Mutations in a nanobody designed against a DUF6984 family protein

Target, the DUF6984 family protein of Sphingobacterium daejeonense: MENRNLNIQEVLFVESLLKDTVEWKKYILQLRTAKIIDLNVKYCLRFLLQEYNYNDIETFGSNMLQKQVIDLDSVPVLISLDLDRNGNLYELDVWKSDFSDISINIFDTKVVVVNRH

Starting nanobody, numbered sequentially along the chain: QVQLQESGGGLVQAGGSLRLSCAASGTILSESYMGWYRQAPGKEREFVATITSEEIISYADSVKGRFTISRDNAKNTVYLQMNSLKPEDTAVYYCAVRRFGRPGIPYWGQGTQVTVSS

Predicted structure:
């Protein structure tokens, strides 16, 4: 079992993404009681919500939001926050567009605001 | 299983245009990240353009203003319109898909050759 607590930088980063969502109060409560399942992928967070067993949380439902930041080499880093099939927090996914290593510390930087809906 | 099929490559003179297509099966583009990448002989594969499901679009600096990525969700296809082509654009062009909720290595197409003669 690879569960751990979120650290403060992870919490603050995810909350900064959630602040613009309609149901932000729901997600913040989920975030503050969640643990992390380690996927061995840098910056990616798979949430294990307090009331879920392991098998219930592995079903991706939908993407809630997408953001990007520009790395030091001018290559975009894509950020998404996803929900499971029940509409609950599922995963923060972070990846660099050319699949190379990310140079900036994602959790220490302001997220570039993406286009409106 | 995800499968990607690129088409539209070929030989073109500098200053010309080509339109690449990538048809996807086994995944839905509105639930995926899509990108175009290229690899010239003896060089590493490099990012060209990406489009997200919310239409956040990014380009490599070397192609900005010349290339346009787009998609047609009804056809499950992503496109790369390449204008003002230069010999430096000569490469094998690959389409890639990364699905939401599945961190890791993307699915790659087999590639299509683009050759720009001077």

All structures and binding effects here are predicted by computation, not measured at the bench.

1. E54L replaces a CDR2 glutamate that lies against target Q66 and makes a backbone hydrogen bond with it. Computed binding is essentially unchanged, so the starting design remains the baseline. Leucine keeps the contact without the bond, suggesting that neither the bond nor the charge matters much.

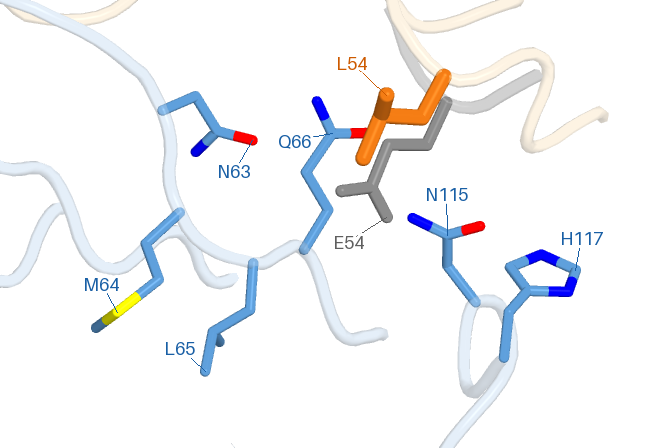
E54L near target Q66 and N115, with the old side chain gray, the new one orange and target residues blue. The close-ups each come from a single predicted structure, whose polar contacts are dashed; the text follows the consensus of the predictions, so the two can differ.

2. Y33R/T52N changes a CDR1 tyrosine resting on target L78 and W95, and a CDR2 threonine hydrogen-bonded to target Q66. The mutant badly underperforms in silico and is dropped. It cannot be placed reliably on the target, perhaps because a charged arginine suits that hydrophobic patch poorly, though either mutation could be responsible.

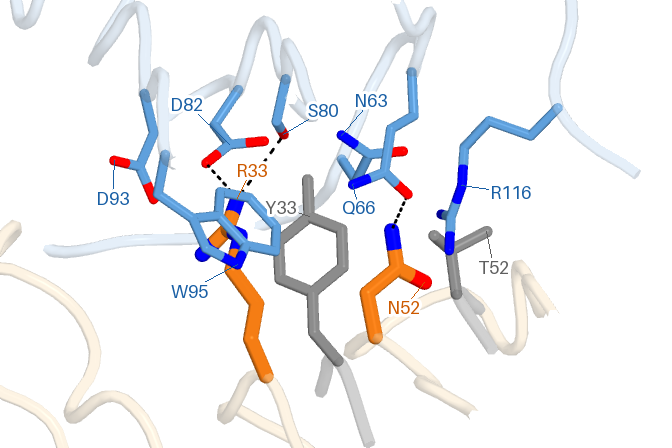
Y33R/T52N with target Q66, D93 and W95.

3. E54H/G101L alters the glutamate beside target Q66 and a CDR3 glycine that grazes target R46, F60, D82, Y90 and E91. Computed binding goes down sharply, and the baseline stands. No dependable binding geometry emerges. Since position 54 tolerates leucine, added bulk at 101 is the likelier cause.

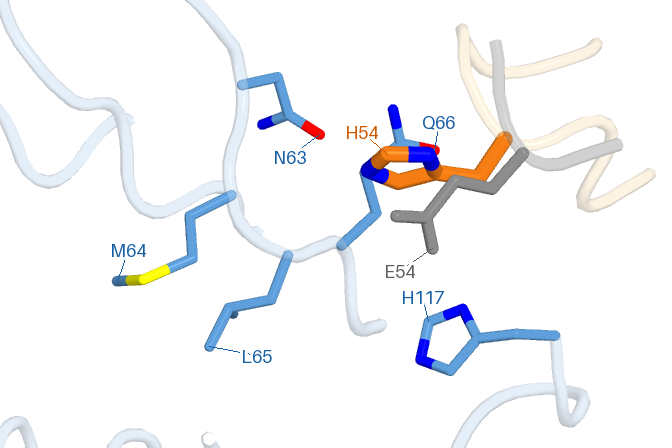
E54H, overlaid on the earlier design's pose, near target N63 and Q66.

4. T52N/S58D changes two CDR2 residues: T52 hydrogen-bonds to target Q66, while S58 bonds to target Q68 and touches P76. This pair underperforms the baseline by a wide margin in silico. Its placement is uncertain, and although T52N is again involved, the new charge at 58 could also contribute.

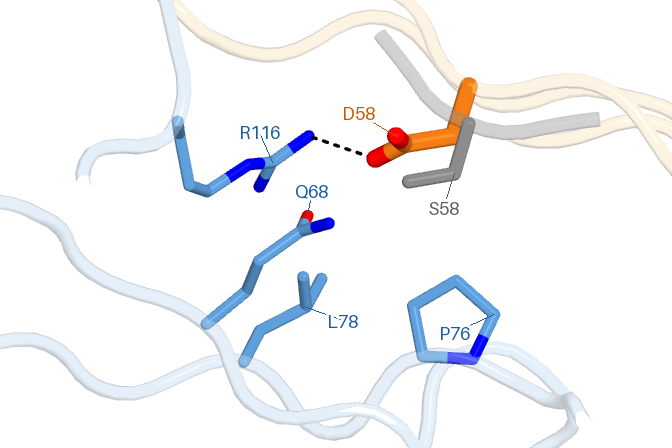
S58D beside target Q68 and P76.

5. F100V/G101F moves a CDR3 ring from position 100, where it meets target F60, N63 and Q66, to the lightly contacting glycine position next door. Computed binding goes far down, and neither mutation is kept. There is no trustworthy pose to inspect, but the swap may empty one site while crowding another.

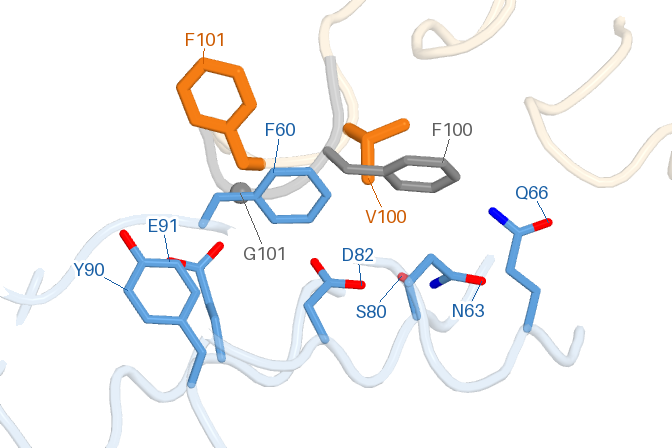
F100V/G101F among target F60, N63 and D82.

6. Y33F/R98K removes the hydroxyl from the ring on target L78 and W95, and replaces a CDR3 arginine that salt-bridges target D93 and leans on W95. The mutant outperforms the starting design in silico and becomes the baseline. Those contacts survive, with F33 also reaching target S97 and F99, and K98 reaching F99. Binder F47 gains target V75, and binder F100 gains S80 and W95. Slimmer side chains may let the surfaces settle closer, although the two effects cannot be separated.

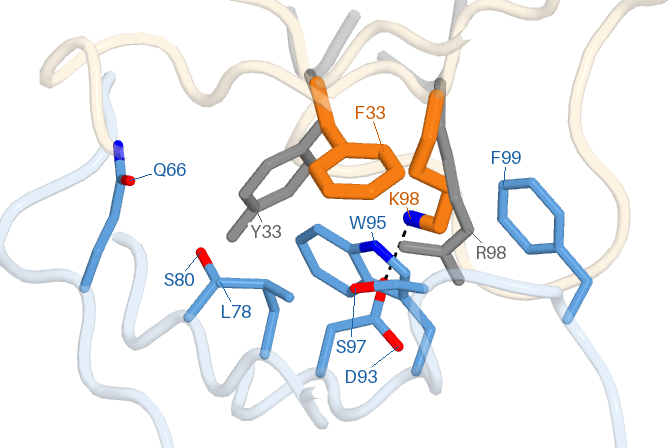
Y33F/R98K with target L78, D93, W95 and F99.

7. E54S/I56R changes CDR2 where E54 now touches target Q66 and N115, and I56 touches V114. Computed binding goes down, leaving the baseline in place. S54 only brushes Q66, and R56 lies against target Q68 instead of V114. Lost packing near the target's C-terminus may be the cost.

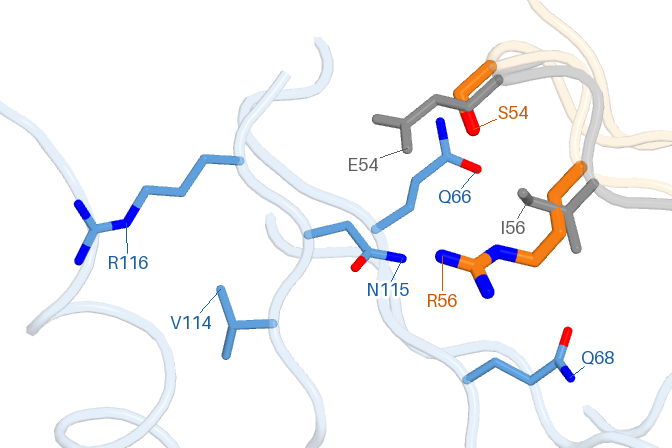
E54S/I56R near target Q66, Q68 and V114.

8. T52L replaces a threonine that, in this baseline, only skims target Q66 and L78. Computed binding goes up, and L52 is carried forward. The leucine sits against Q66, L78 and W95, and binder I56 gains target K67 and Q68. Better coverage of the hydrophobic patch apparently outweighs the losses: binder F47 leaves V75, and S53 and F100 give up their hydrogen bond and packing, respectively, with Q66.

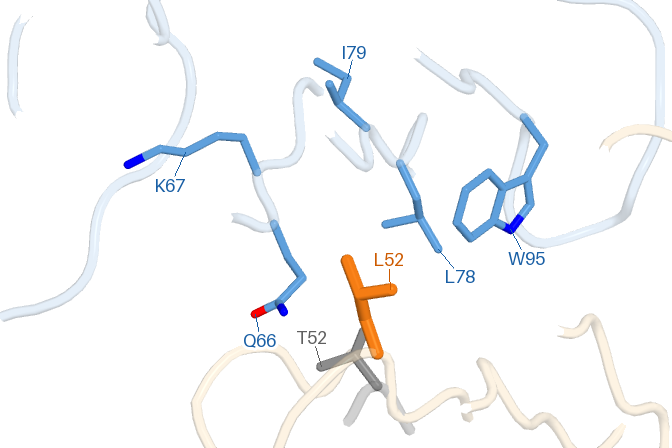
T52L with target Q66, L78 and W95.

9. F33Y/E55G restores the hydroxyl to the ring on target L78, W95, S97 and F99, and removes a CDR2 side chain touching target R116. In silico the mutant underperforms heavily and is discarded. Y33 keeps its packing and adds a hydrogen bond to S97, binder F100 gains target S80, and G55 only grazes V114 and N115. These contacts do not explain so large a drop. Burying a hydroxyl or loosening CDR2 might.

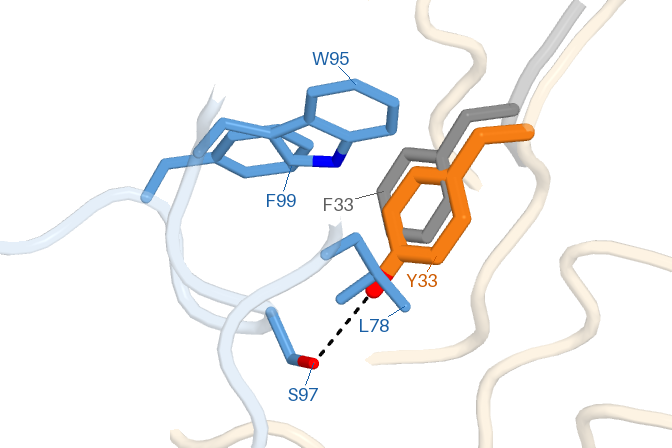
F33Y among target L78, W95, S97 and F99.

10. P103V replaces a CDR3 proline lying on target V41, C44, E91 and D93. Computed binding holds level, so the baseline keeps proline. Valine trades D93 for target L39 and retains the rest, suggesting that a compact nonpolar residue is enough here.

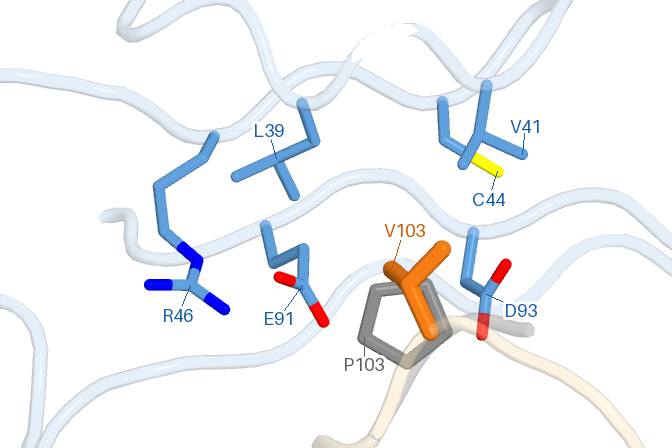
P103V beside target L39, V41 and C44.

11. E55G/G101S removes the glutamate against target R116 and adds a side chain to G101, whose backbone now hydrogen-bonds to target D82. The mutant underperforms the baseline in silico. G55 has no stable contact, and S101 touches target F60 without the D82 bond. Binder I56 and P103 lose target K67 and V41, respectively, so both loops may be disturbed.

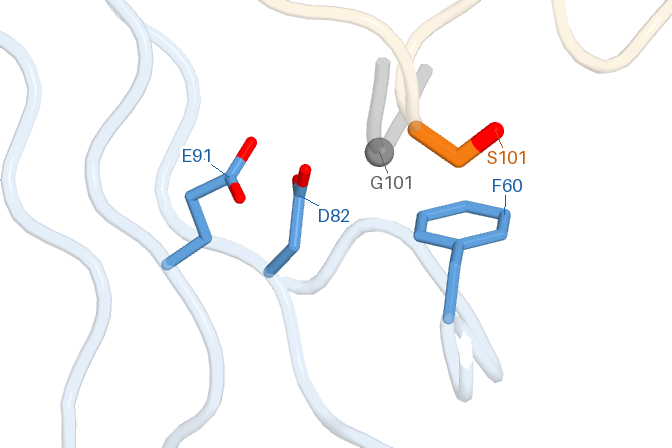
G101S near target F60, D82 and E91.

12. F100S/G101S puts serines in place of the ring on target F60, N63 and W95 and the glycine bonded to D82. Computed binding goes down, and the pair is set aside. S100 touches F60 and hydrogen-bonds to N63 but misses W95, S101 makes only glancing contacts, and binder F47 loses target S97. A small polar residue probably replaces the ring poorly, though G101S confounds the comparison.

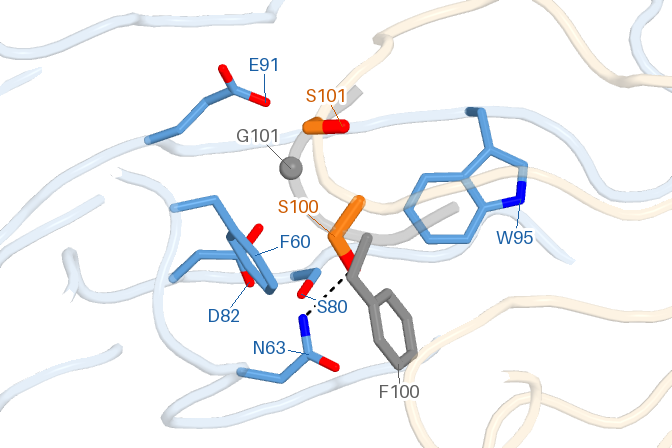
F100S/G101S with target F60, N63, D82 and W95.

13. E55D shortens the acidic CDR2 side chain that meets target R116. The mutant matches the baseline in silico and is not adopted. Aspartate scarcely reaches R116, binder F47 swaps target S97 for V75, and binder I56 loses Q68. Close packing against R116 therefore seems dispensable.

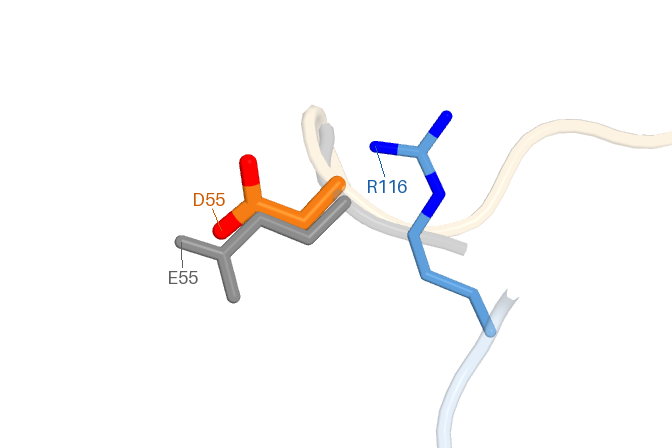
E55D beside target R116.

14. G101Y changes only the CDR3 glycine bonded to target D82. Computed binding goes down, so glycine stays. Tyrosine rests on target F60 without that bond, and binder R102 comes near the likewise positive target R46. Binder S53 regains its bond to Q66, but I56 loses target K67 and Q68, and P103 loses V41. A side chain here probably forces a less favorable loop shape.

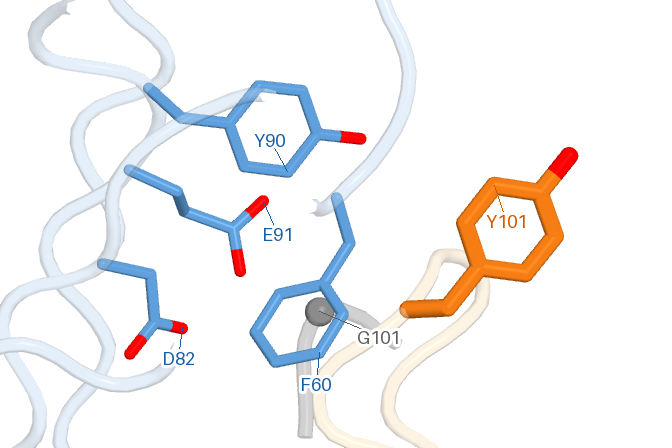
G101Y among target F60, D82 and Y90.

15. G101R/R102I replaces the same D82-bonded glycine and its neighbor, an arginine just brushing target E91 and D93. In silico, the pair underperforms the baseline. R101 touches target F60, while I102 contacts L39, C44, E91 and D93 and makes a backbone hydrogen bond with E91. However, binder P103 loses V41 and C44, and I56 loses Q68. The new packing may simply displace the old, without making up for the glycine.

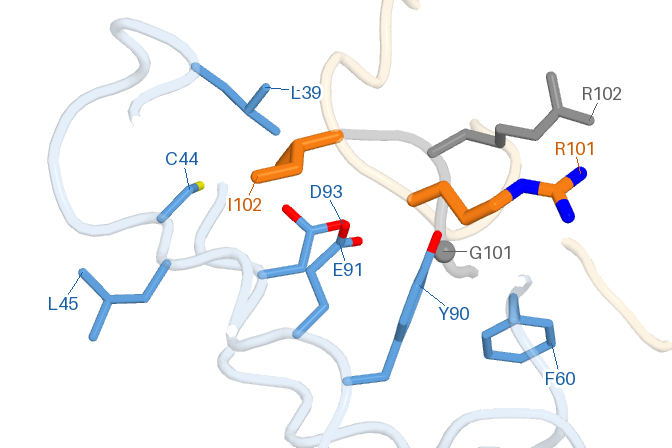
G101R/R102I with target L39, C44, F60 and E91.

16. S58N/P106A changes a CDR2 serine now barely reaching target Q68 and P76, and a CDR3 proline on target F99. Computed binding goes up, and both mutations join the baseline. N58 hydrogen-bonds to Q68 and lies against P76, while A106 retains F99. Binder F47 trades target S97 for V75, F100 gains S80, I56 loses Q68, and G101 loses its D82 bond. Asparagine's longer reach is a plausible explanation, but P106A may contribute too.

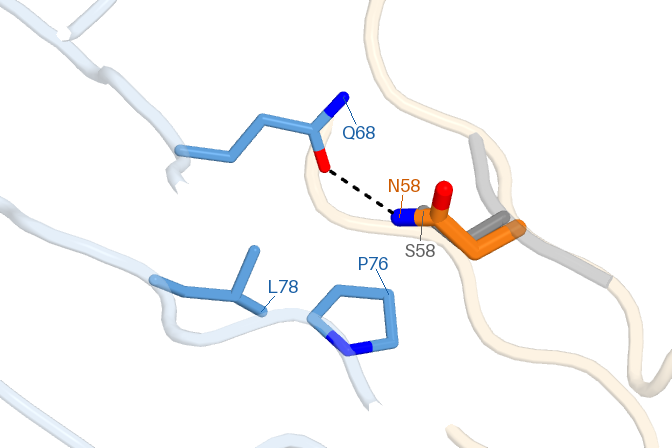
S58N beside target Q68, P76 and L78.

The best design, Y33F/T52L/S58N/R98K/P106A, far outperforms the start in silico and has a confidently predicted interface: QVQLQESGGGLVQAGGSLRLSCAASGTILSESFMGWYRQAPGKEREFVATILSEEIINYADSVKGRFTISRDNAKNTVYLQMNSLKPEDTAVYYCAVKRFGRPGIAYWGQGTQVTVSS

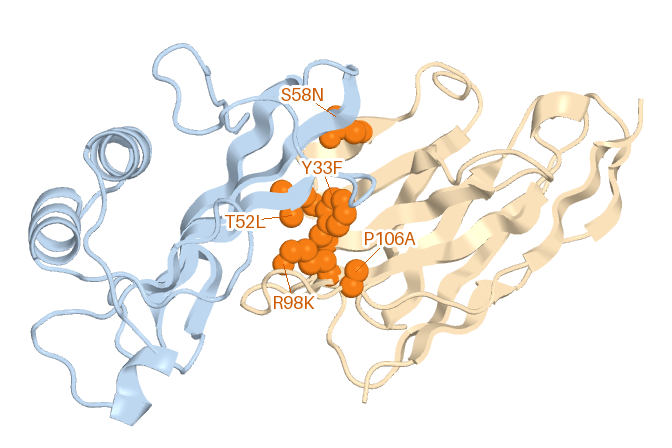
The final complex, with the target pale blue, the binder pale orange and side chains that differ from the start as orange spheres.

The predictions favor a binder that covers target L78, W95 and F99 with nonpolar side chains. Binder F33 and L52 form the center, with A106 and framework Y37 and W108 against F99, and only T52L shows its benefit in isolation. Around them, the favored design has aromatic F47 on target V75 and P76, aromatic F100 on target F60 and N63, and a compact nonpolar residue at 103 on target V41 and C44.

Polar partners border this core: binder K98 pairs with target D93, and binder Y37, S53 and N58 hydrogen-bond to the target's S97 backbone, Q66 and Q68, respectively. Binder positions 54 and 55 tolerate some change.

The predictions also favor glycine at binder position 101, probably for its size or backbone freedom, since the best design manages without the D82 bond. Small residues at 100, asparagine at 52, glycine at 55, aspartate at 58 and arginine at 33 or 56 look best avoided, although each appears only alongside another mutation.